The target is Immunity protein 10 of a polymorphic toxin system from Undibacterium.

Target sequence: MIIQFSASEAAMDTEYETVTTGVTNGEEYLLFQRHEIHGDEDDTGVYIEYQDQCQAGENIVASVSLSRNLLTVILAAPLYQRKEISSFEICLNISDAQFTALRQGLEFTFWDRMDQLLIVE

Starting binder sequence: MNVKTKEDLKEFGKALYKFSKEMKYNARQLVKVQTLLGYIRRIIEKGLEEGKDNTFKVEVVPKDENGLVLDIIITDPKGEEVVFRLDLN

All structures and binding effects described here are predicted by computation, and none comes from experiment.

## Round 1

The binder receives Y17H, A27V, L37M and G38T. Y17 hydrogen-bonds to the backbone of target E27, A27 sits against target E9 and A10, L37 meets target Q53, and G38 grazes target Q33.

The set is predicted to impair binding. V27 and T38 add contacts, but H17 trades the E27 bond for one to the target's Q51 backbone, and M37 nearly leaves Q53. Binder K32 and T35 also lose polar links to target D13, so the additions may come at the cost of helix 2's fit.

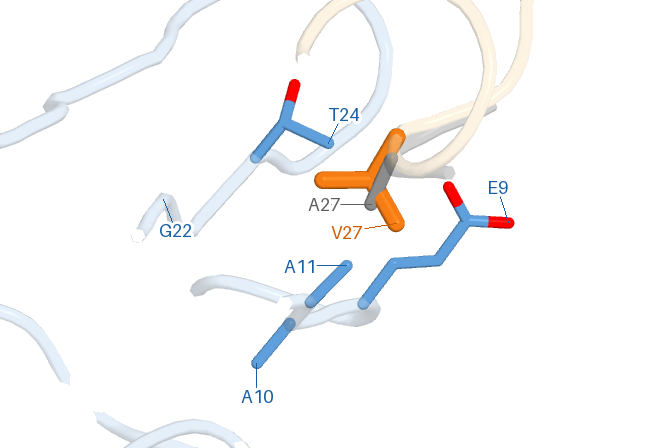
A27V beside target E9, A10, A11 and T24, with the old side chain gray, the new one orange and target residues blue. In every panel, a dashed line is a polar contact in that particular model; only those that persist from model to model count as bonds in the text.

## Round 2

E7A and N26H replace binder residues that only brush target Y80 and E9. R41L replaces a helix 2 arginine that hydrogen-bonds to target Q33 and rests on Y47.

Predicted binding is greatly impaired, and no reliable complex emerges. Leucine cannot make arginine's hydrogen bond, a plausible but unisolated cause.

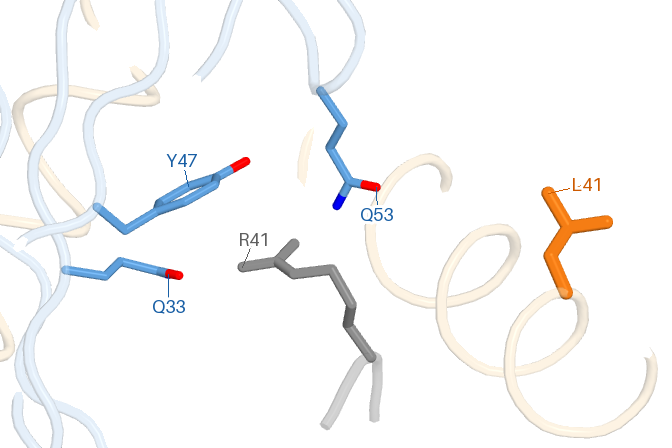
R41L laid onto the parent's pose, near target Q33, Y47 and Q53.

## Round 3

The substitutions are N26L, L30F, T35I and R41K. Binder N26 skims target E9, L30 lies on target T24 and Y29, T35 hydrogen-bonds to target D13 and T20, and R41 bonds to target Q33.

Together they are predicted to impair binding severely, leaving the placement uncertain. Losing the threonine hydroxyl or arginine's reach could be responsible.

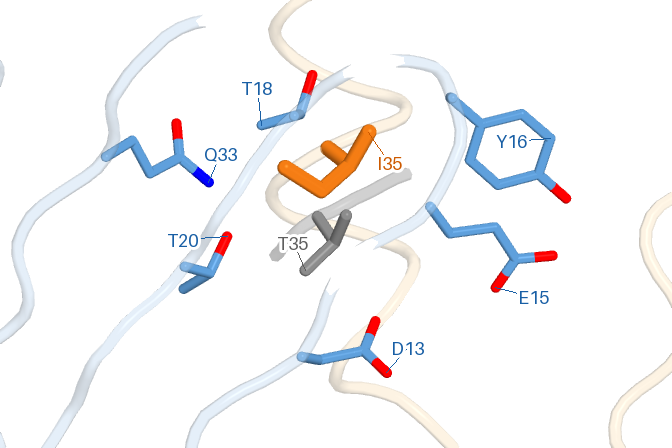
T35I overlaid on the parent's pose, with target D13, T18 and T20.

## Round 4

N54Q lengthens a binder loop residue that has no lasting target contact.

Predicted binding is essentially unchanged, and the parent sequence stays. Glutamine also remains clear of the target, which probably explains the tolerance.

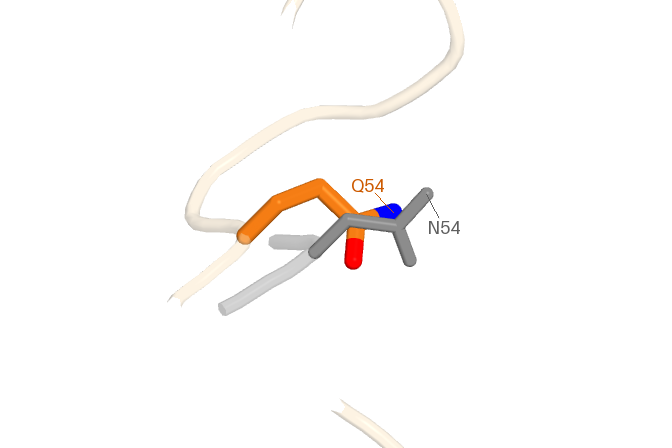
N54Q, with no target residue close enough to draw.

## Round 5

K14R and K21N alter helix 1 lysines touching target D52 and E27. A27K alters the helix 2 alanine against target E9 and A10.

The variant is predicted to impair binding sharply and has no dependable bound arrangement. Lysine may crowd the alanine's site, while asparagine removes a positive charge beside target E27.

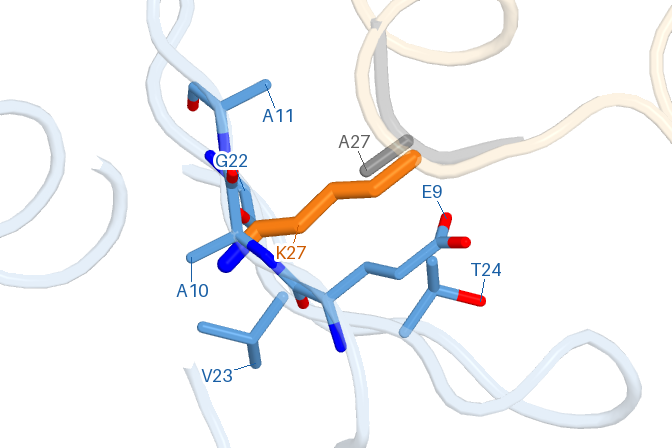
A27K placed on the parent's pose, by target E9, A10, A11 and T24.

## Round 6

Q34I changes a helix 2 glutamine that lies on target L31 and bonds through its backbone to target Q33.

This substitution is predicted to impair binding. Isoleucine keeps those contacts and adds target Y29, but hydrogen bonds from binder T35 to target D13 and binder R41 to target Q33 disappear. Its branched shape may unsettle the helix.

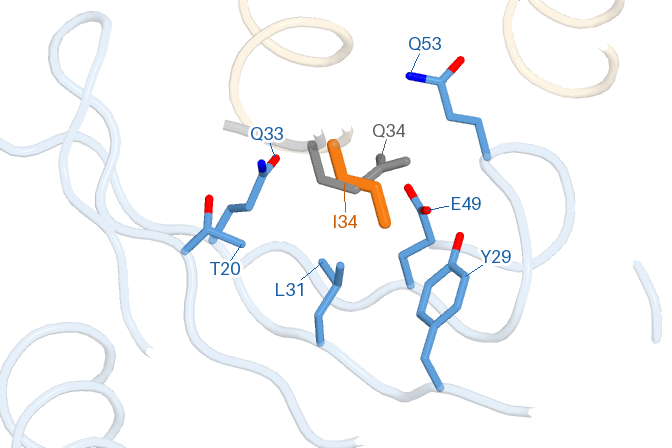
Q34I among target Y29, L31 and Q33.

## Round 7

K10F, K14R and G38Y are combined. Binder K10 touches target C54 and Y80, K14 touches target D52, and G38 has marginal contact with target Q33.

The combination is predicted to improve binding and becomes the parent sequence. F10 lies against target Q53 and C54, R14 forms a salt bridge with target D52, and Y38 covers target T18 and Q33. These gains apparently outweigh polar contacts lost by binder K32, T35 and R41, though the credit cannot be divided.

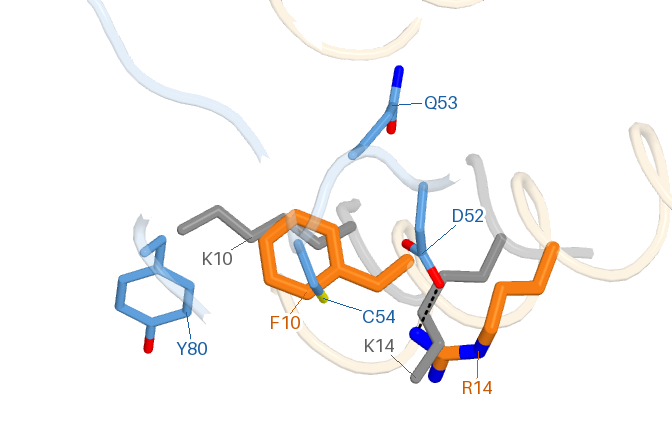
K10F and K14R beside target D52, Q53, C54 and Y80.

## Round 8

L37Y replaces the helix 2 leucine resting on target Q53.

A large impairment of binding is predicted. Tyrosine still meets Q53, but binder F10 loses that residue and binder L30 loses target T24. The ring may be too bulky here, and a salt bridge gained between binder K46 and target D42 does not compensate.

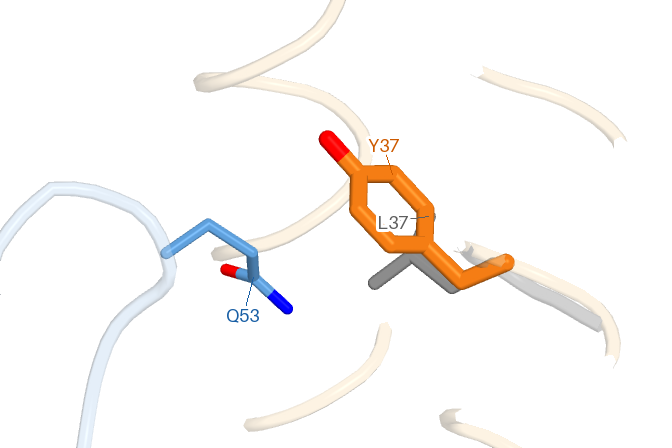
L37Y next to target Q53.

## Round 9

The binder takes R14H, Y38F and R42Q. In the parent sequence, R14 and R42 form salt bridges with target D52 and D42 respectively, while Y38 covers target T18 and Q33.

These changes are predicted to impair binding greatly. F38 adds target Y47, but H14 offers D52 a hydrogen bond in place of the salt bridge, and Q42 hardly reaches D42. Removing positive charge from an acidic surface is a likely cost.

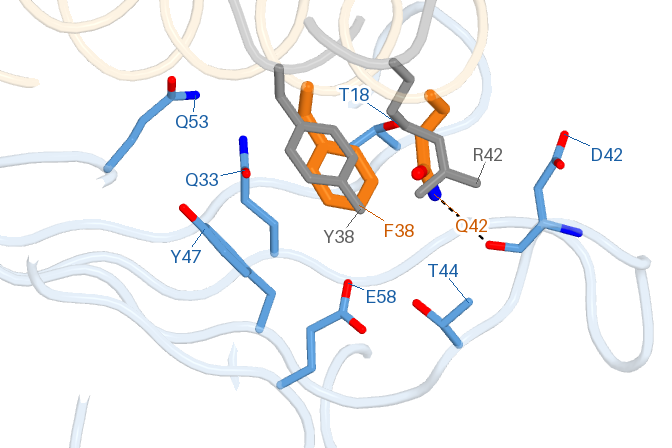
Y38F and R42Q near target T18, Q33, D42 and Y47.

## Round 10

R14K, L36A, I43L and T55V come together. Binder R14 pairs with target D52 and L36 touches target Y16, while I43 and T55 make no persistent target contact.

The model predicts impaired binding. K14 stays beside D52 without a salt bridge, A36 offers Y16 a smaller side chain, and binder R42 loses its pairing with target D42. Any of these could contribute.

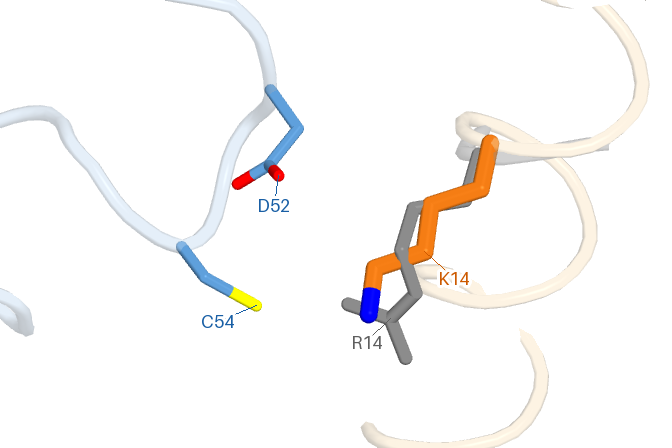
R14K alongside target D52 and C54.

## Round 11

R14H, A27Y and R28W replace the binder's partner for target D52, the alanine whose backbone bonds to target E9, and an arginine grazing target A11.

Binding is predicted to be impaired. W28 bonds to E9, but Y27 moves to target T24 and Y29, giving up the backbone bond. Binder Y17 leaves target E27 and Y29 for Q51 and D52, and H14 lacks the salt bridge. The large rings may force a less favorable placement.

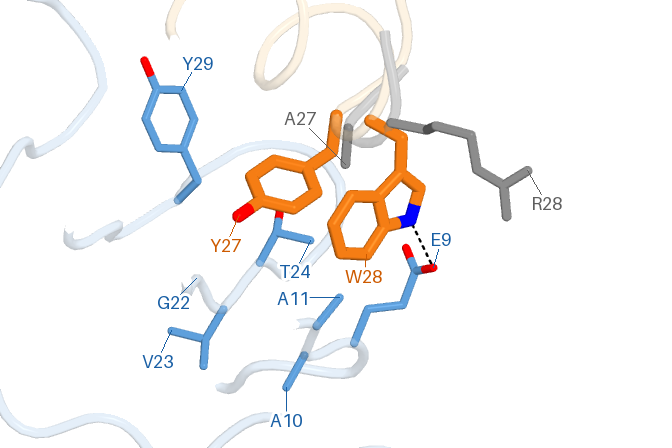
A27Y and R28W near target E9, A11, T24 and Y29, with the old binder laid onto the new pose.

## Round 12

L30F is made alone, at the helix 2 leucine lying on target T24 and Y29.

It is predicted to improve binding and enters the parent sequence. The ring contacts target Y29 and L31, while binder K32 regains its salt bridge to target E15 and T35 its hydrogen bond to target D13. Phenylalanine seems to seat the helix better on this hydrophobic patch, so round 3's outcome probably arose from the accompanying substitutions.

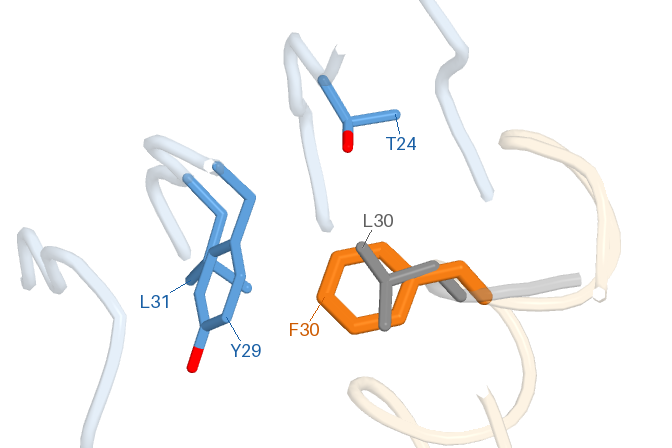
L30F against target T24, Y29 and L31.

## Round 13

A27S, V31L and Q34M all fall on helix 2. A27 meets target E9 and A10, V31 sits among target A11, D13 and T20, and Q34 lies on target L31.

The predicted effect is a severe impairment of binding. Serine adds a bond to E9 and methionine keeps glutamine's contacts, but the new leucine exchanges D13 for target M12. Binder F30 loses target L31 and binder K32 stops resting on D13, suggesting that extra bulk displaces the helix.

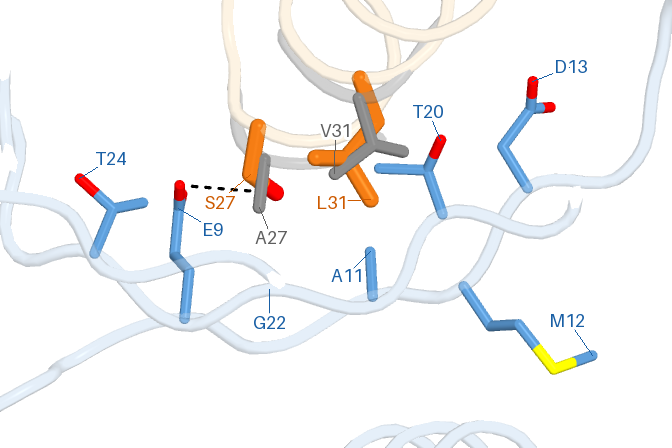
V31L and A27S by target E9, A11, M12, D13 and T20.

## Round 14

The substitutions are F10Y, N26H, V31H and T35H. Binder F10 touches target Q53, C54 and Y80, and N26 brushes target E9. V31 and T35 both sit against target D13 and T20.

This set is predicted to impair binding heavily, with no trustworthy complex. Histidines may be too large for the close fit at 31 and 35, although neither is tested alone.

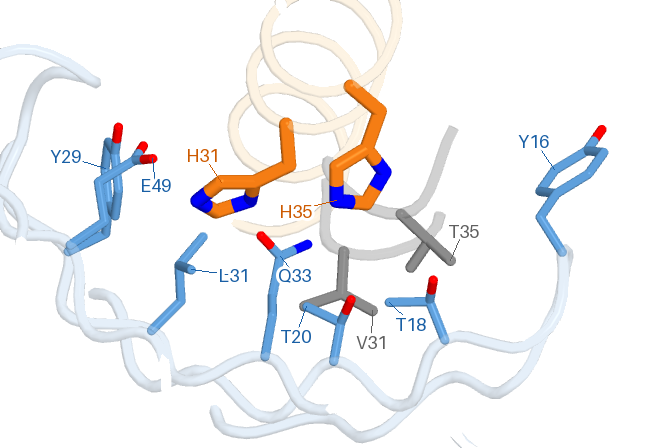
T35H and V31H superimposed on the parent's pose, near target T18, T20 and Q33.

## Round 15

F30M exchanges the binder ring on target Y29 and L31 for a flexible chain.

By itself, it is predicted to impair binding greatly. Methionine touches target T24 and Y29, as leucine did, and binder V31 and T35 lose contacts with target D13. This supports the inference that the ring helps position helix 2.

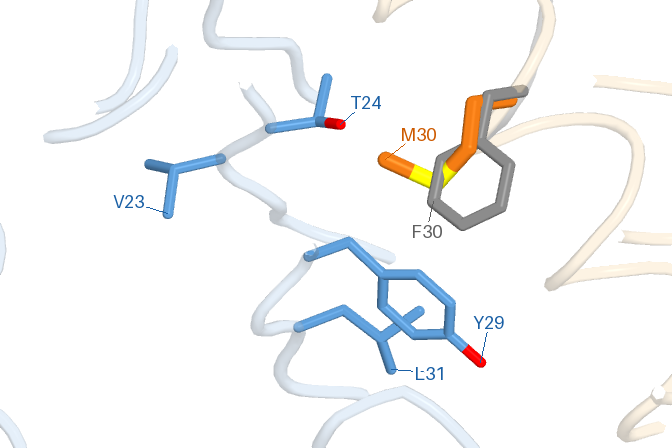
F30M with target T24, Y29 and L31.

## Round 16

F10K restores the binder's original lysine where phenylalanine touches target Q53, C54 and Y80.

Predicted binding barely changes, and the parent sequence keeps F10. Lysine retains only C54, so the ring's extra contacts appear dispensable. Round 7's gain may therefore owe more to its other substitutions.

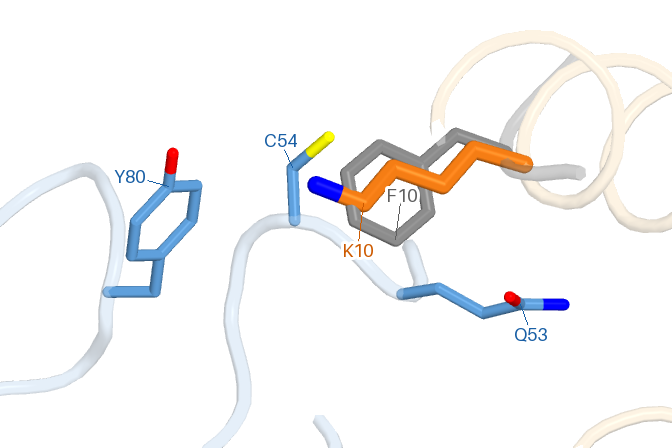
F10K near target Q53, C54 and Y80.

## Round 17

M23K, Y38G, N54Q and R85E are made together. Binder Y38 covers target T18, Q33 and Y47, R85 skims target Y16, and M23 and N54 have no regular target contact.

The variant is predicted to improve binding and becomes the parent sequence. G38 scarcely touches the target, and the other new residues add no direct contact. Binder L9 gains a backbone hydrogen bond to target Q53, and binder V31 reaches target M12. The contacts do not clearly explain the gain, but a ring at 38 appears unnecessary.

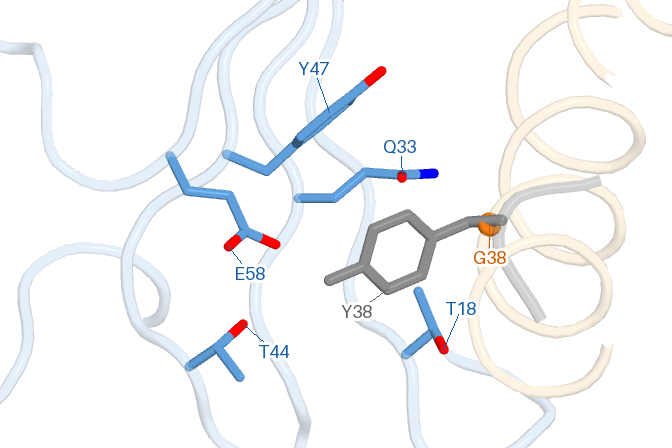
Y38G beside target T18, Q33 and Y47.

## Round 18

L9F, Y17L and L36E alter the binder residues that bond to target Q53, meet target E27 and Y29, and touch target Y16, respectively.

Binding is predicted to stay about the same, so the parent sequence is retained. F9 rests on Q53, L17 keeps Y29 but loses the E27 bond, and E36 stays on Y16 with its charge close to target E15. Binder E7 gains a hydrogen bond to target Y80, so gains and losses may cancel.

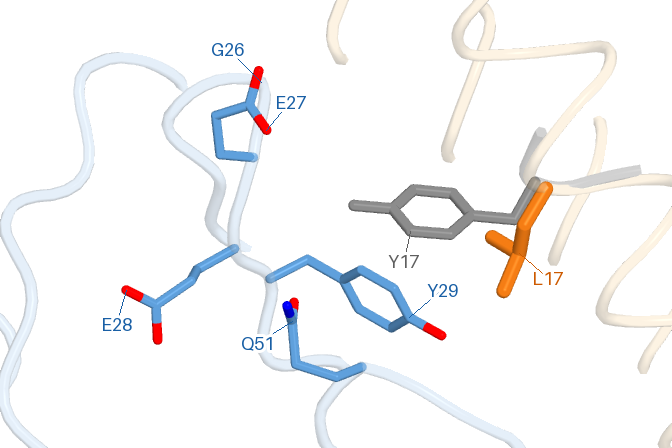
Y17L near target E27, Y29 and Q51.

## What the predictions favor

The best design comes from round 17 and carries K10F, K14R, M23K, L30F, N54Q and R85E. It is predicted to bind far better than the starting binder, with a confidently modelled interface.

Final binder sequence: MNVKTKEDLFEFGRALYKFSKEKKYNARQFVKVQTLLGYIRRIIEKGLEEGKDQTFKVEVVPKDENGLVLDIIITDPKGEEVVFELDLN

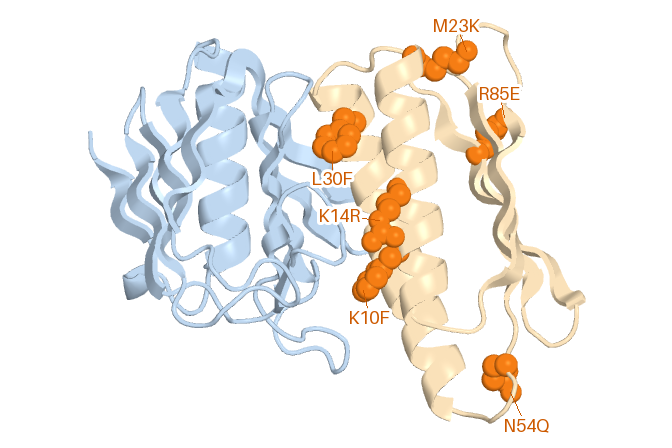
The final complex, with the target pale blue, the binder pale orange and side chains that differ from the start shown as orange spheres.

The predictions favor a helix 2 that fits closely against the target's strands. The clearest preference is phenylalanine at binder position 30, on target Y29, over leucine or methionine. Single substitutions also favor Q34 over isoleucine on target L31, and L37 over tyrosine near target Q53. Evidence from combined substitutions supports small residues at 27 and 31, against target E9 to D13, and threonine at 35 for hydrogen bonds to target D13 and T20.

Around this core, the modelled interface pairs positive binder residues with target acids: R14 with D52, K21 with E27, and K32 with D13 and E15. Binder R41 bonds to target Q33 and Q53, and binder R42 to target T18 and the Y16 backbone. Binder L36, Y39 and F84 surround target Y16. Position 10 accepts lysine or phenylalanine, and glycine suffices at 38.

The predictions argue against adding bulk at binder positions 27, 31, 35 and 37, and against removing the arginines at 14, 41 and 42, though most of these changes appear only in combinations. An added contact is of little value if it costs helix 2 its hold on target D13.